A minibinder against a Thermobacillus RNA 2',3'-cyclic phosphodiesterase

The starting design was a 66-residue minibinder that laid two helices against an RNA 2',3'-cyclic phosphodiesterase from Thermobacillus. All structures and binding outcomes here were predicted from models, not measured.

Target: MSEKQRLFIGLAVPDDVRRQLLMRLDGWRERFAFARWAHPDDWHITLHFIGETDADRIPAIVRALDESAAGARPFDVELRGLGTFGPPARPAVLHVLPAGRLEPLRALHAALGSALAQAIGFQPDARPYRPHLTLARKYAGAAPWNPASAAAETFGASWTARDACLFRSRLGHFPMYEILHRAPFGE

Starting binder: QDLSKEELKQIFTALYYALFDFAERLENAGRNGDGPDRELAERIADQFFYLLDKFEYDFWYSDLFQ

This is the structural model for those sequences.
Amino acid sequence: MSEKQRLFIGLAVPDDVRRQLLMRLDGWRERFAFARWAHPDDWHITLHFIGETDADRIPAIVRALDESAAGARPFDVELRGLGTFGPPARPAVLHVLPAGRLEPLRALHAALGSALAQAIGFQPDARPYRPHLTLARKYAGAAPWNPASAAAETFGASWTARDACLFRSRLGHFPMYEILHRAPFGE
Amino acid sequence: QDLSKEELKQIFTALYYALFDFAERLENAGRNGDGPDRELAERIADQFFYLLDKFEYDFWYSDLFQ
């Protein structure tokens, strides 16, 4: 039996956009009382959460990812403002949502889900795909969360996504994730 | 008897926070502890954080919470 690997596929954040987010991060950490903040090197937008998989399945996953990516064209990703998910008074997640035209991202998600189902028996989630970039988890402030806190934040960044990545979770590490493979989009 | 959508939200929220708190306690015990059980505590904590990551799509970004 090969070693189990914890895998997901997503869009990585380019270095220049990471630096723009980093310019805001310390201020956000001081103002927003969330218990656990994502490492900047771990920032991503998940396409599919694969989960625990035998390492010998990785070549088939990489082929499915390459095939799906080759059928996609580069597309713009826009990040706009902060928001939360979960109970309004105690949000579970502080995030940035992709904005603008999301059709290419949703098409890539659908194509990749089908390719993974074919290649490894992956069961794509039938529910609507809701892309996001998680900044922090578990609100822990003494006072109820005020939604205006995040809504008042202005932040914008954009880039052209040109690849999708296979990520592996590293047990006991922070940052937690490493890129095993980058699959470039087509022309 | 079926649970209402609001009851399900309350249950999943309580479970998420309890599991998160437990995972943090185990992680801190592993990082700050000494002796042979350190690695076990860290591994258990990582399993719980993995489950919490998996549930992000099953709870917070699902139609249940829309």
């Amino acid at each position: 039996m090969s070693e189990k690997q914890r895998l997901f596929i997503g869009l990585a954040v380019p270095d220049d956009v990471r630096r723009q987010l980093l310019m805001r991060l310390d201020g956000w950490r001081e103002r927003f009382a969330f218990a656990r903040w994502a490492h900047p090197d771990d920032w991503h937008i998940t396409l599919h959460f694969i989960g625990e998989t035998d390492a010998d399945r990785i070549p088939a996953i990489v082929r499915a990812l390459d095939e799906s990516a080759a059928g996609a064209r580069p597309f713009d990703v826009e990040l706009r403002g902060l928001g939360t998910f979960g109970p309004p008074a105690r949000p579970a997640v502080l995030h940035v949502l992709p904005a603008g035209r999301l059709e290419p991202l949703r098409a890539l998600h659908a194509a990749l889900g089908s390719a993974l189902a074919q290649a490894i028996g992956f069961q794509p989630d039938a529910r609507p795909y809701r892309p996001h970039l998680t900044l922090a988890r578990k609100y822990a402030g003494a006072a109820p969360w005020n939604p205006a806190s995040a809504a008042a934040e202005t932040f914008g960044a954009s880039w052209t996504a040109r690849d999708a990545c296979l990520f592996r979770s590293r047990l006991g590490h922070f940052p937690m994730y490493e890129i095993l493979h980058r699959a470039p989009f087509g022309e | 008897q079926d649970l209402s959508k609001e009851e399900l939200k309350q249950i999943f929220t309580a479970l998420y926070y309890a599991l998160f708190d437990f995972a943090e306690r185990l992680e801190n015990a592993g990082r700050n502890g000494d002796g042979p059980d350190r690695e076990l505590a860290e591994r258990i904590a990582d399993q719980f954080f993995y489950l919490l990551d998996k549930f992000e799509y099953d709870f917070w970004y699902s139609d249940l919470f829309q």

Helix 1 set aromatic side chains against the target's R90, A92 and K138, and acidic ones against its R36 and K138. Helix 2 ran from the target's R6 past R137 to the loop bearing R127 and R130. Every swap below was made in the binder, on the running best.

1. Y50D replaced a helix 2 tyrosine that lay against target R6, F49, G51 and E52 and hydrogen-bonded to the E52 backbone. The variant was classed as affinity-reducing in the prediction. No reliable pose emerged. A short aspartate probably could not cover this patch, and it would bring negative charge near target E52.

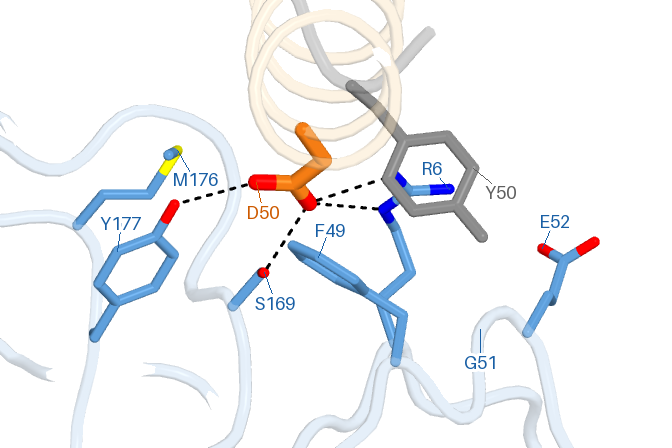
Close-up of Y50D with target R6, F49, G51 and E52, showing the old side chain in gray, the new one in orange and target residues in blue. Only one of the repeated predictions is pictured each time, with dashes for its possible hydrogen bonds; the text counts only contacts that most of the models share.

2. D63E lengthened a loop residue that formed a salt bridge with target R130. Taken alone, this variant was predicted to bind about as tightly as the running best, which stayed unchanged. The glutamate rested against target P128 instead, suggesting that the bridge was dispensable.

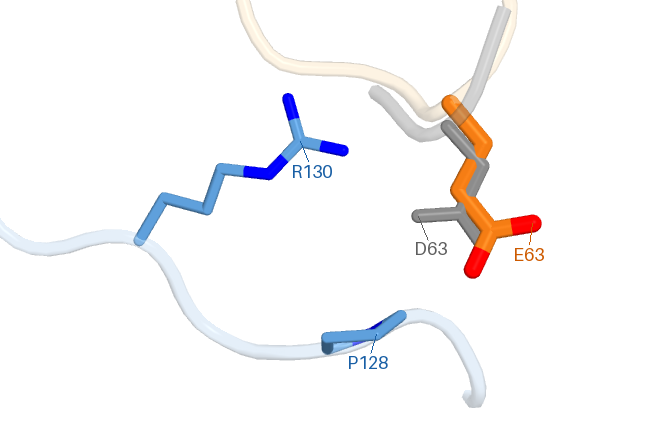
Close-up of D63E with target P128 and R130.

3. E27A removed a helix 1 carboxylate paired with target R36. With this swap in place, the binder was expected to bind worse. It could not be placed with confidence, plausibly because alanine has neither the reach nor the charge to hold the arginine.

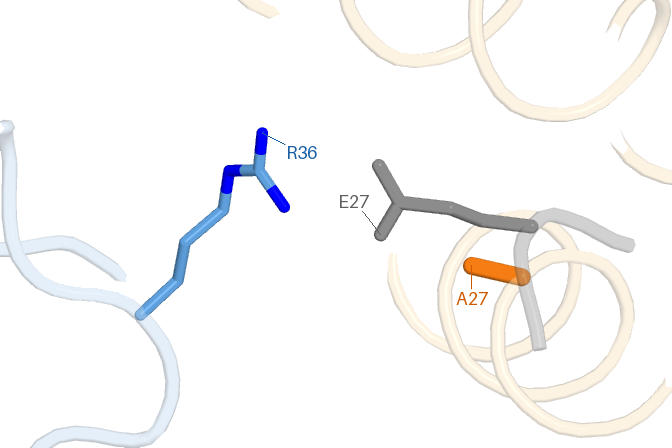
Close-up of E27A with target R36.

4. F49Y added a hydroxyl to a helix 2 ring lying against target R36. Under this swap, predicted affinity held steady, and it was not kept. The tyrosine preserved the contact and hydrogen-bonded to R36, a bond that may only have replaced one with water.

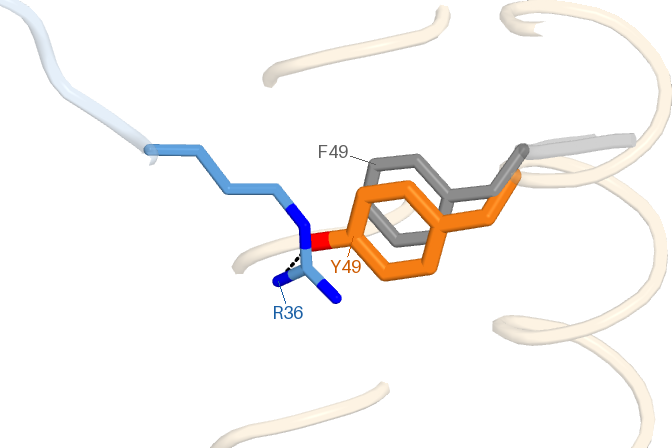
Close-up of F49Y with target R36.

5. W60V shrank a helix 2 residue that covered target G86, P87 and A92. Judged against the running best, it improved predicted binding and was carried forward. Valine met target F85 and A92, while binder D46 gained a salt bridge to target R6. Removing bulk may have let the whole helix settle differently.

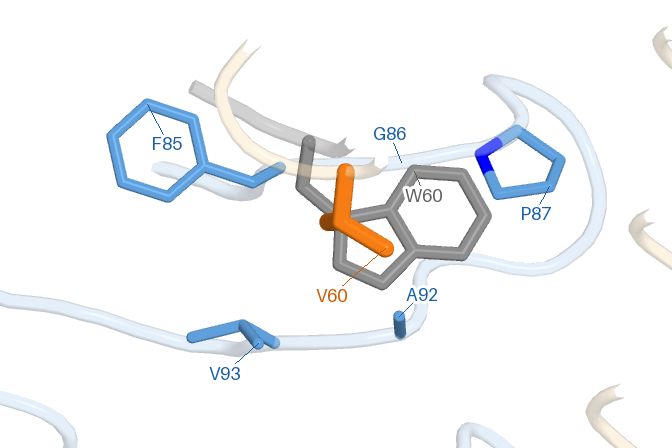
Close-up of W60V with target F85, G86, P87 and A92.

6. T13D put a charge in helix 1 where threonine touched target P87. The prediction classed it as affinity-reducing. Aspartate kept that contact and bridged to target R90, but binder V60 lost target A92 and binder Y61 lost target F85. In this setting, the new charge pair apparently did not offset the shifts in helix 2.

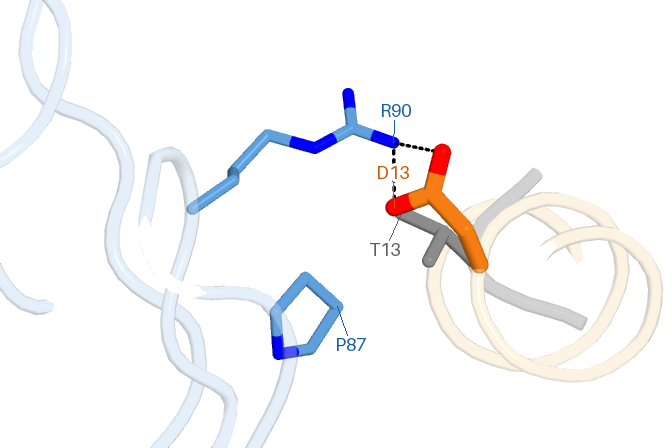
Close-up of T13D with target P87 and R90.

7. L52E changed a helix 2 leucine that only grazed target R137. On its own, this variant was predicted to bind far less tightly than the running best. No dependable pose was found, despite the nearby positive charge. The leucine may support the binder's own helix packing, which a carboxylate would disturb.

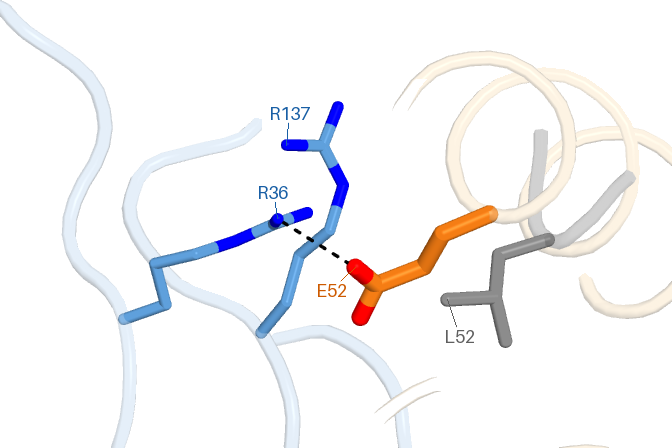
Close-up of L52E with target R36 and R137.

8. F49M/L52M/D58G altered helix 2, where F49 met target R36, L52 brushed target R137 and the D58 backbone hydrogen-bonded to target R127. With these swaps in place, the binder was expected to bind much worse. The complex was left uncertain. Flexible methionines and a helix-weakening glycine could each have contributed.

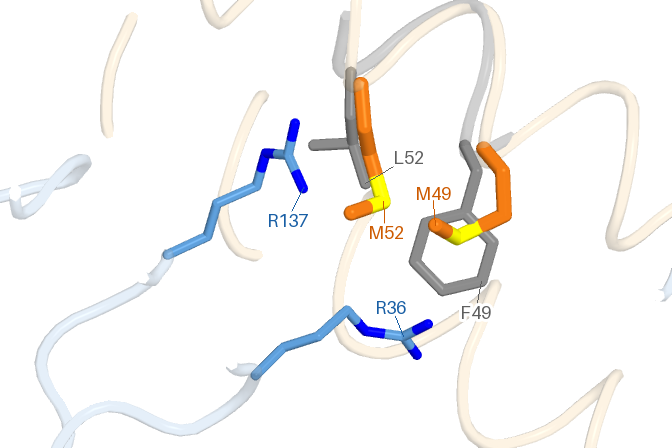
Close-up of F49M/L52M with target R36 and R137.

9. Y50F removed the hydroxyl from the tyrosine that spanned target R6, F49, G51 and E52 and bonded to the E52 backbone. Under this swap, predicted affinity went down. Phenylalanine covered the same patch but lost the hydrogen bond. Together with Y50D, this suggested that the site favors both ring and hydroxyl.

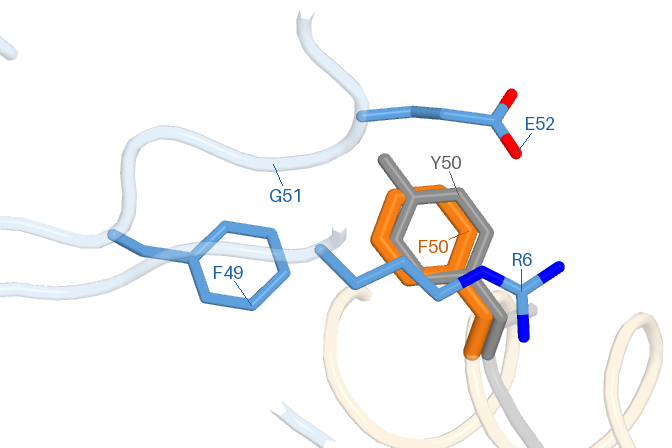
Close-up of Y50F with target R6, F49, G51 and E52.

10. E56M neutralized a helix 2 residue salt-bridged to target R137. Compared with the running best, it greatly diminished predicted binding. The model settled on no convincing arrangement. Methionine offers similar length without charge, so the lost pairing was a likely cause.

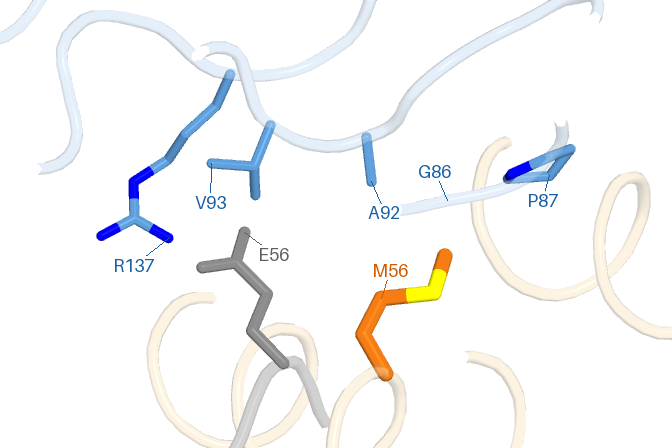
Close-up of E56M with target V93 and R137.

11. T13D/Y17F/F59Y changed both helices. T13 touched target P87, and F59 skimmed target R127. Y17 lay against target R90 and K138 and hydrogen-bonded to the backbone of target R90, P91 and Y139. The variant was classed as affinity-enhancing in the prediction and became the running best. D13 still touched P87, F17 met P87, R90 and K138, and Y59 covered target G86, P87 and A92, the patch once occupied by binder W60. Better ring packing around that loop may explain the gain. Since T13D had hurt on its own, the aromatic swaps seemed likelier contributors, but neither was tested separately.

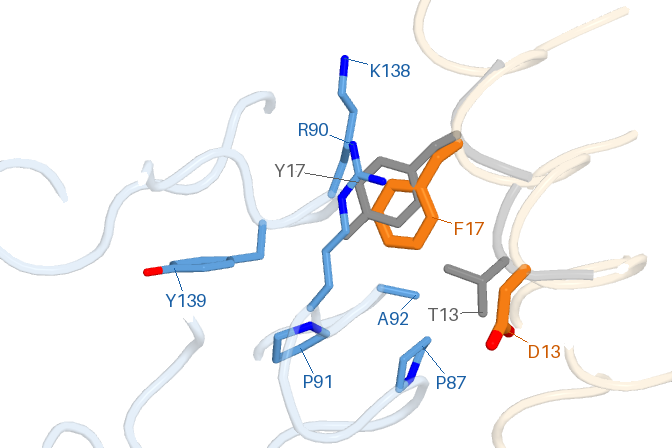
Close-up of Y17F and T13D with target P87, R90, P91, K138 and Y139.

12. Q47E charged a helix 2 glutamine in faint contact with target R6 and E52. Taken alone, this variant was predicted to bind less tightly than the running best. Glutamate bridged to R6, but binder D46 lost its backbone hydrogen bond to that arginine, and binder D21 lost its bridge to target K138. Repulsion from target E52 may also have offset the gain.

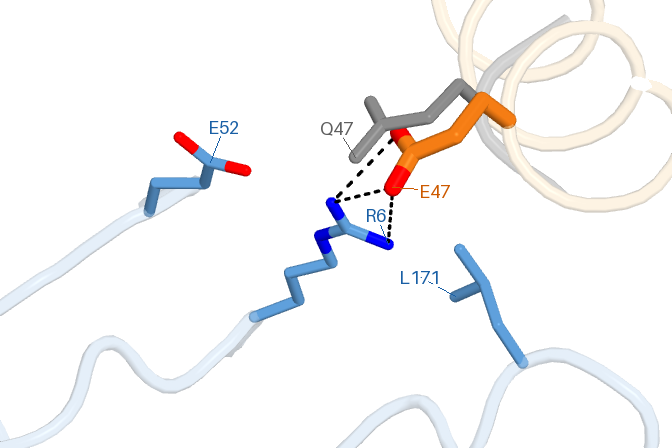
Close-up of Q47E with target R6, E52 and L171.

13. D13M/Y57K/Y59L replaced D13 beside target P87, Y57 with its hydrogen bond to target D125, and Y59 over target G86, P87 and A92. With these swaps in place, the binder was expected to bind worse. M13 kept P87, K57 met target F49 instead of D125, and L59 hardly reached G86 and A92. Losing either tyrosine could have mattered, though the effects could not be separated.

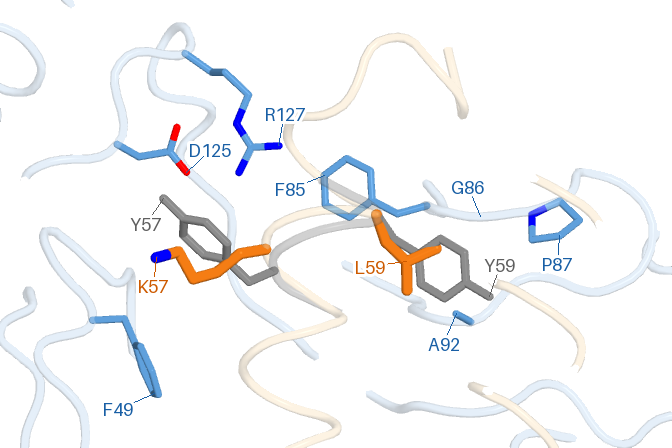
Close-up of Y59L and Y57K with target F49, G86, P87, A92 and D125.

14. D63E was tried again, now that the loop aspartate only brushed target R127. Under this swap, predicted affinity fell. Glutamate made no lasting contact with the target. So small a change in contacts did not explain the drop, but a previously neutral swap had behaved differently in a new background.

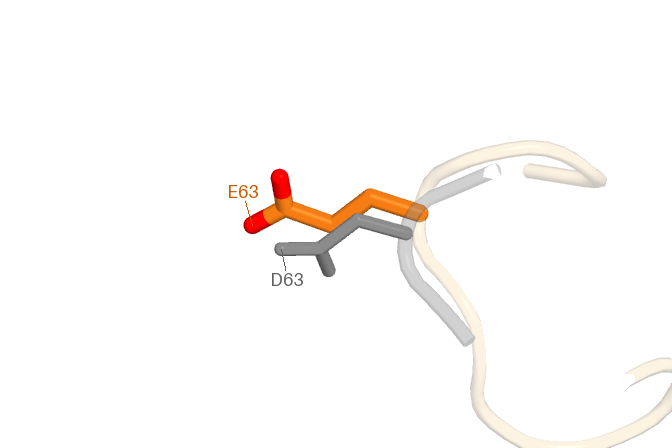
Close-up of D63E, with no target residue near enough to draw.

15. E24I/E27K/K54S replaced the helix 1 glutamates paired with target K138 and R36, respectively, and a helix 2 lysine with no consistent partner. Relative to the running best, it diminished predicted binding. I24 touched target A35, K27 found no stable partner, and S54 grazed target R6 and F49. Losing acids opposite basic residues was a plausible cause, consistent with E27A, though no single swap could be blamed.

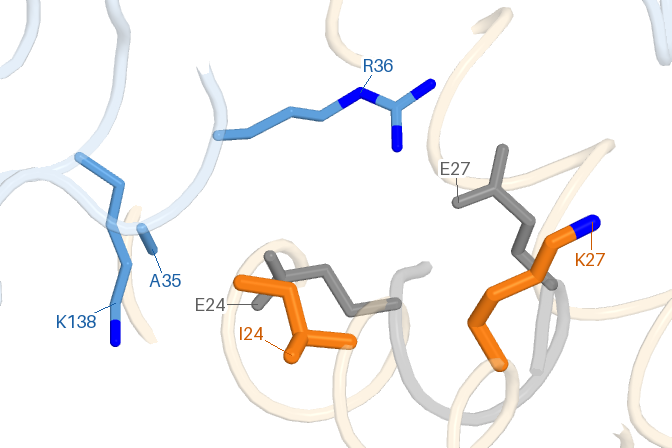
Close-up of E24I/E27K with target A35, R36 and K138.

16. K54V/E56D/Y61G altered helix 2. K54 had no regular partner, while E56 touched target V93 and bridged to target R137. Y61 lay along target R127, Y129 and R130, with hydrogen bonds to both arginines. The prediction classed the variant as affinity-reducing. V54 met target F49, and D56 kept the bridge but lost V93. G61 scarcely touched the target loop. The missing ring and shorter acid may both have cost packing.

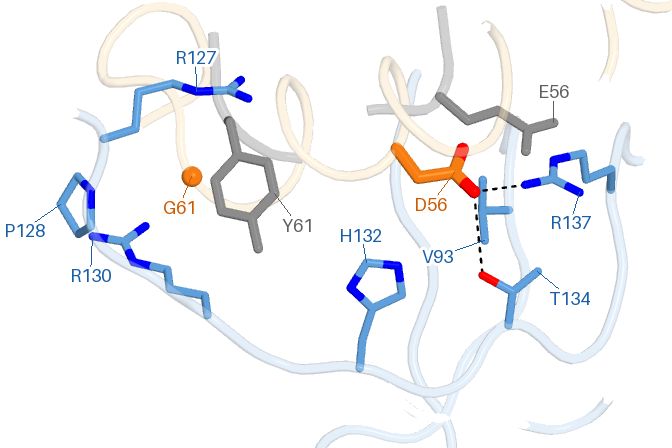
Close-up of E56D/Y61G with target V93, R127, R130 and R137.

17. L52I changed the branching of the helix 2 leucine at the fringe of target R137. By itself, this variant was predicted to bind more tightly than the running best, and it was kept. Isoleucine made equally faint contact, so the interface did not explain the gain. A better fit within the binder was one possibility.

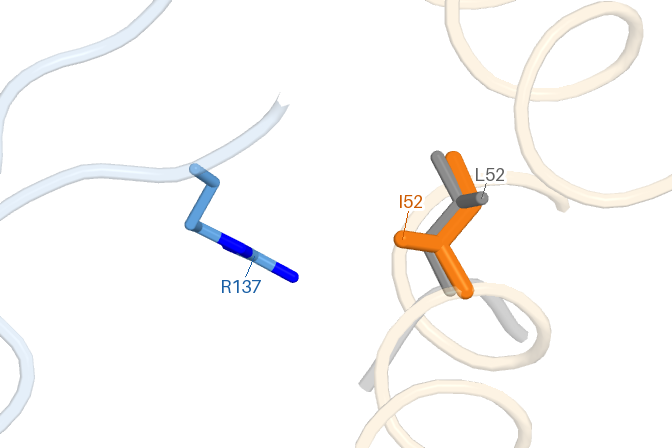
Close-up of L52I with target R137.

The overall best design carried T13D/Y17F/L52I/F59Y/W60V. It had a confidently modeled interface and was predicted to bind far better than the start.

Final binder: QDLSKEELKQIFDALYFALFDFAERLENAGRNGDGPDRELAERIADQFFYLIDKFEYDYVYSDLFQ

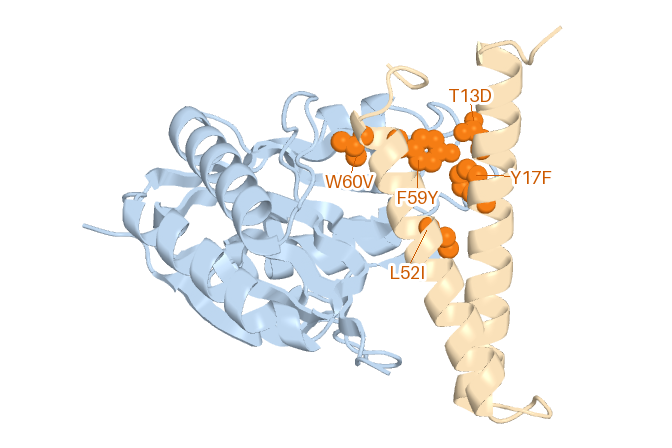
The whole final complex, with the target in pale blue, the binder in pale orange and side chains that differ from the start as orange spheres.

For this target, the predictions favored acids facing its basic residues, most clearly binder E27 at target R36 and binder E56 at target R137. Binder D21 and E24 (to target K138), D46 (to target R6) and D53 (to target R137) completed that pattern, though none was tested alone. The models also favored tyrosine at binder position 50, with its ring over target F49 and G51 and a hydrogen bond to the target E52 backbone.

Around the target's F85 to A92 stretch, the preferred design combined a compact V60 with aromatic F17 and Y59, while binder Y61 lined the target's R127 to R130 loop. Binder position 52 did best with isoleucine, and position 49 accepted phenylalanine or tyrosine. The predictions argued against stripping the established acids or helix 2 tyrosines, putting an acid at position 52, or adding one merely because an arginine is near, since new salt bridges from positions 13 and 47 came with losses elsewhere.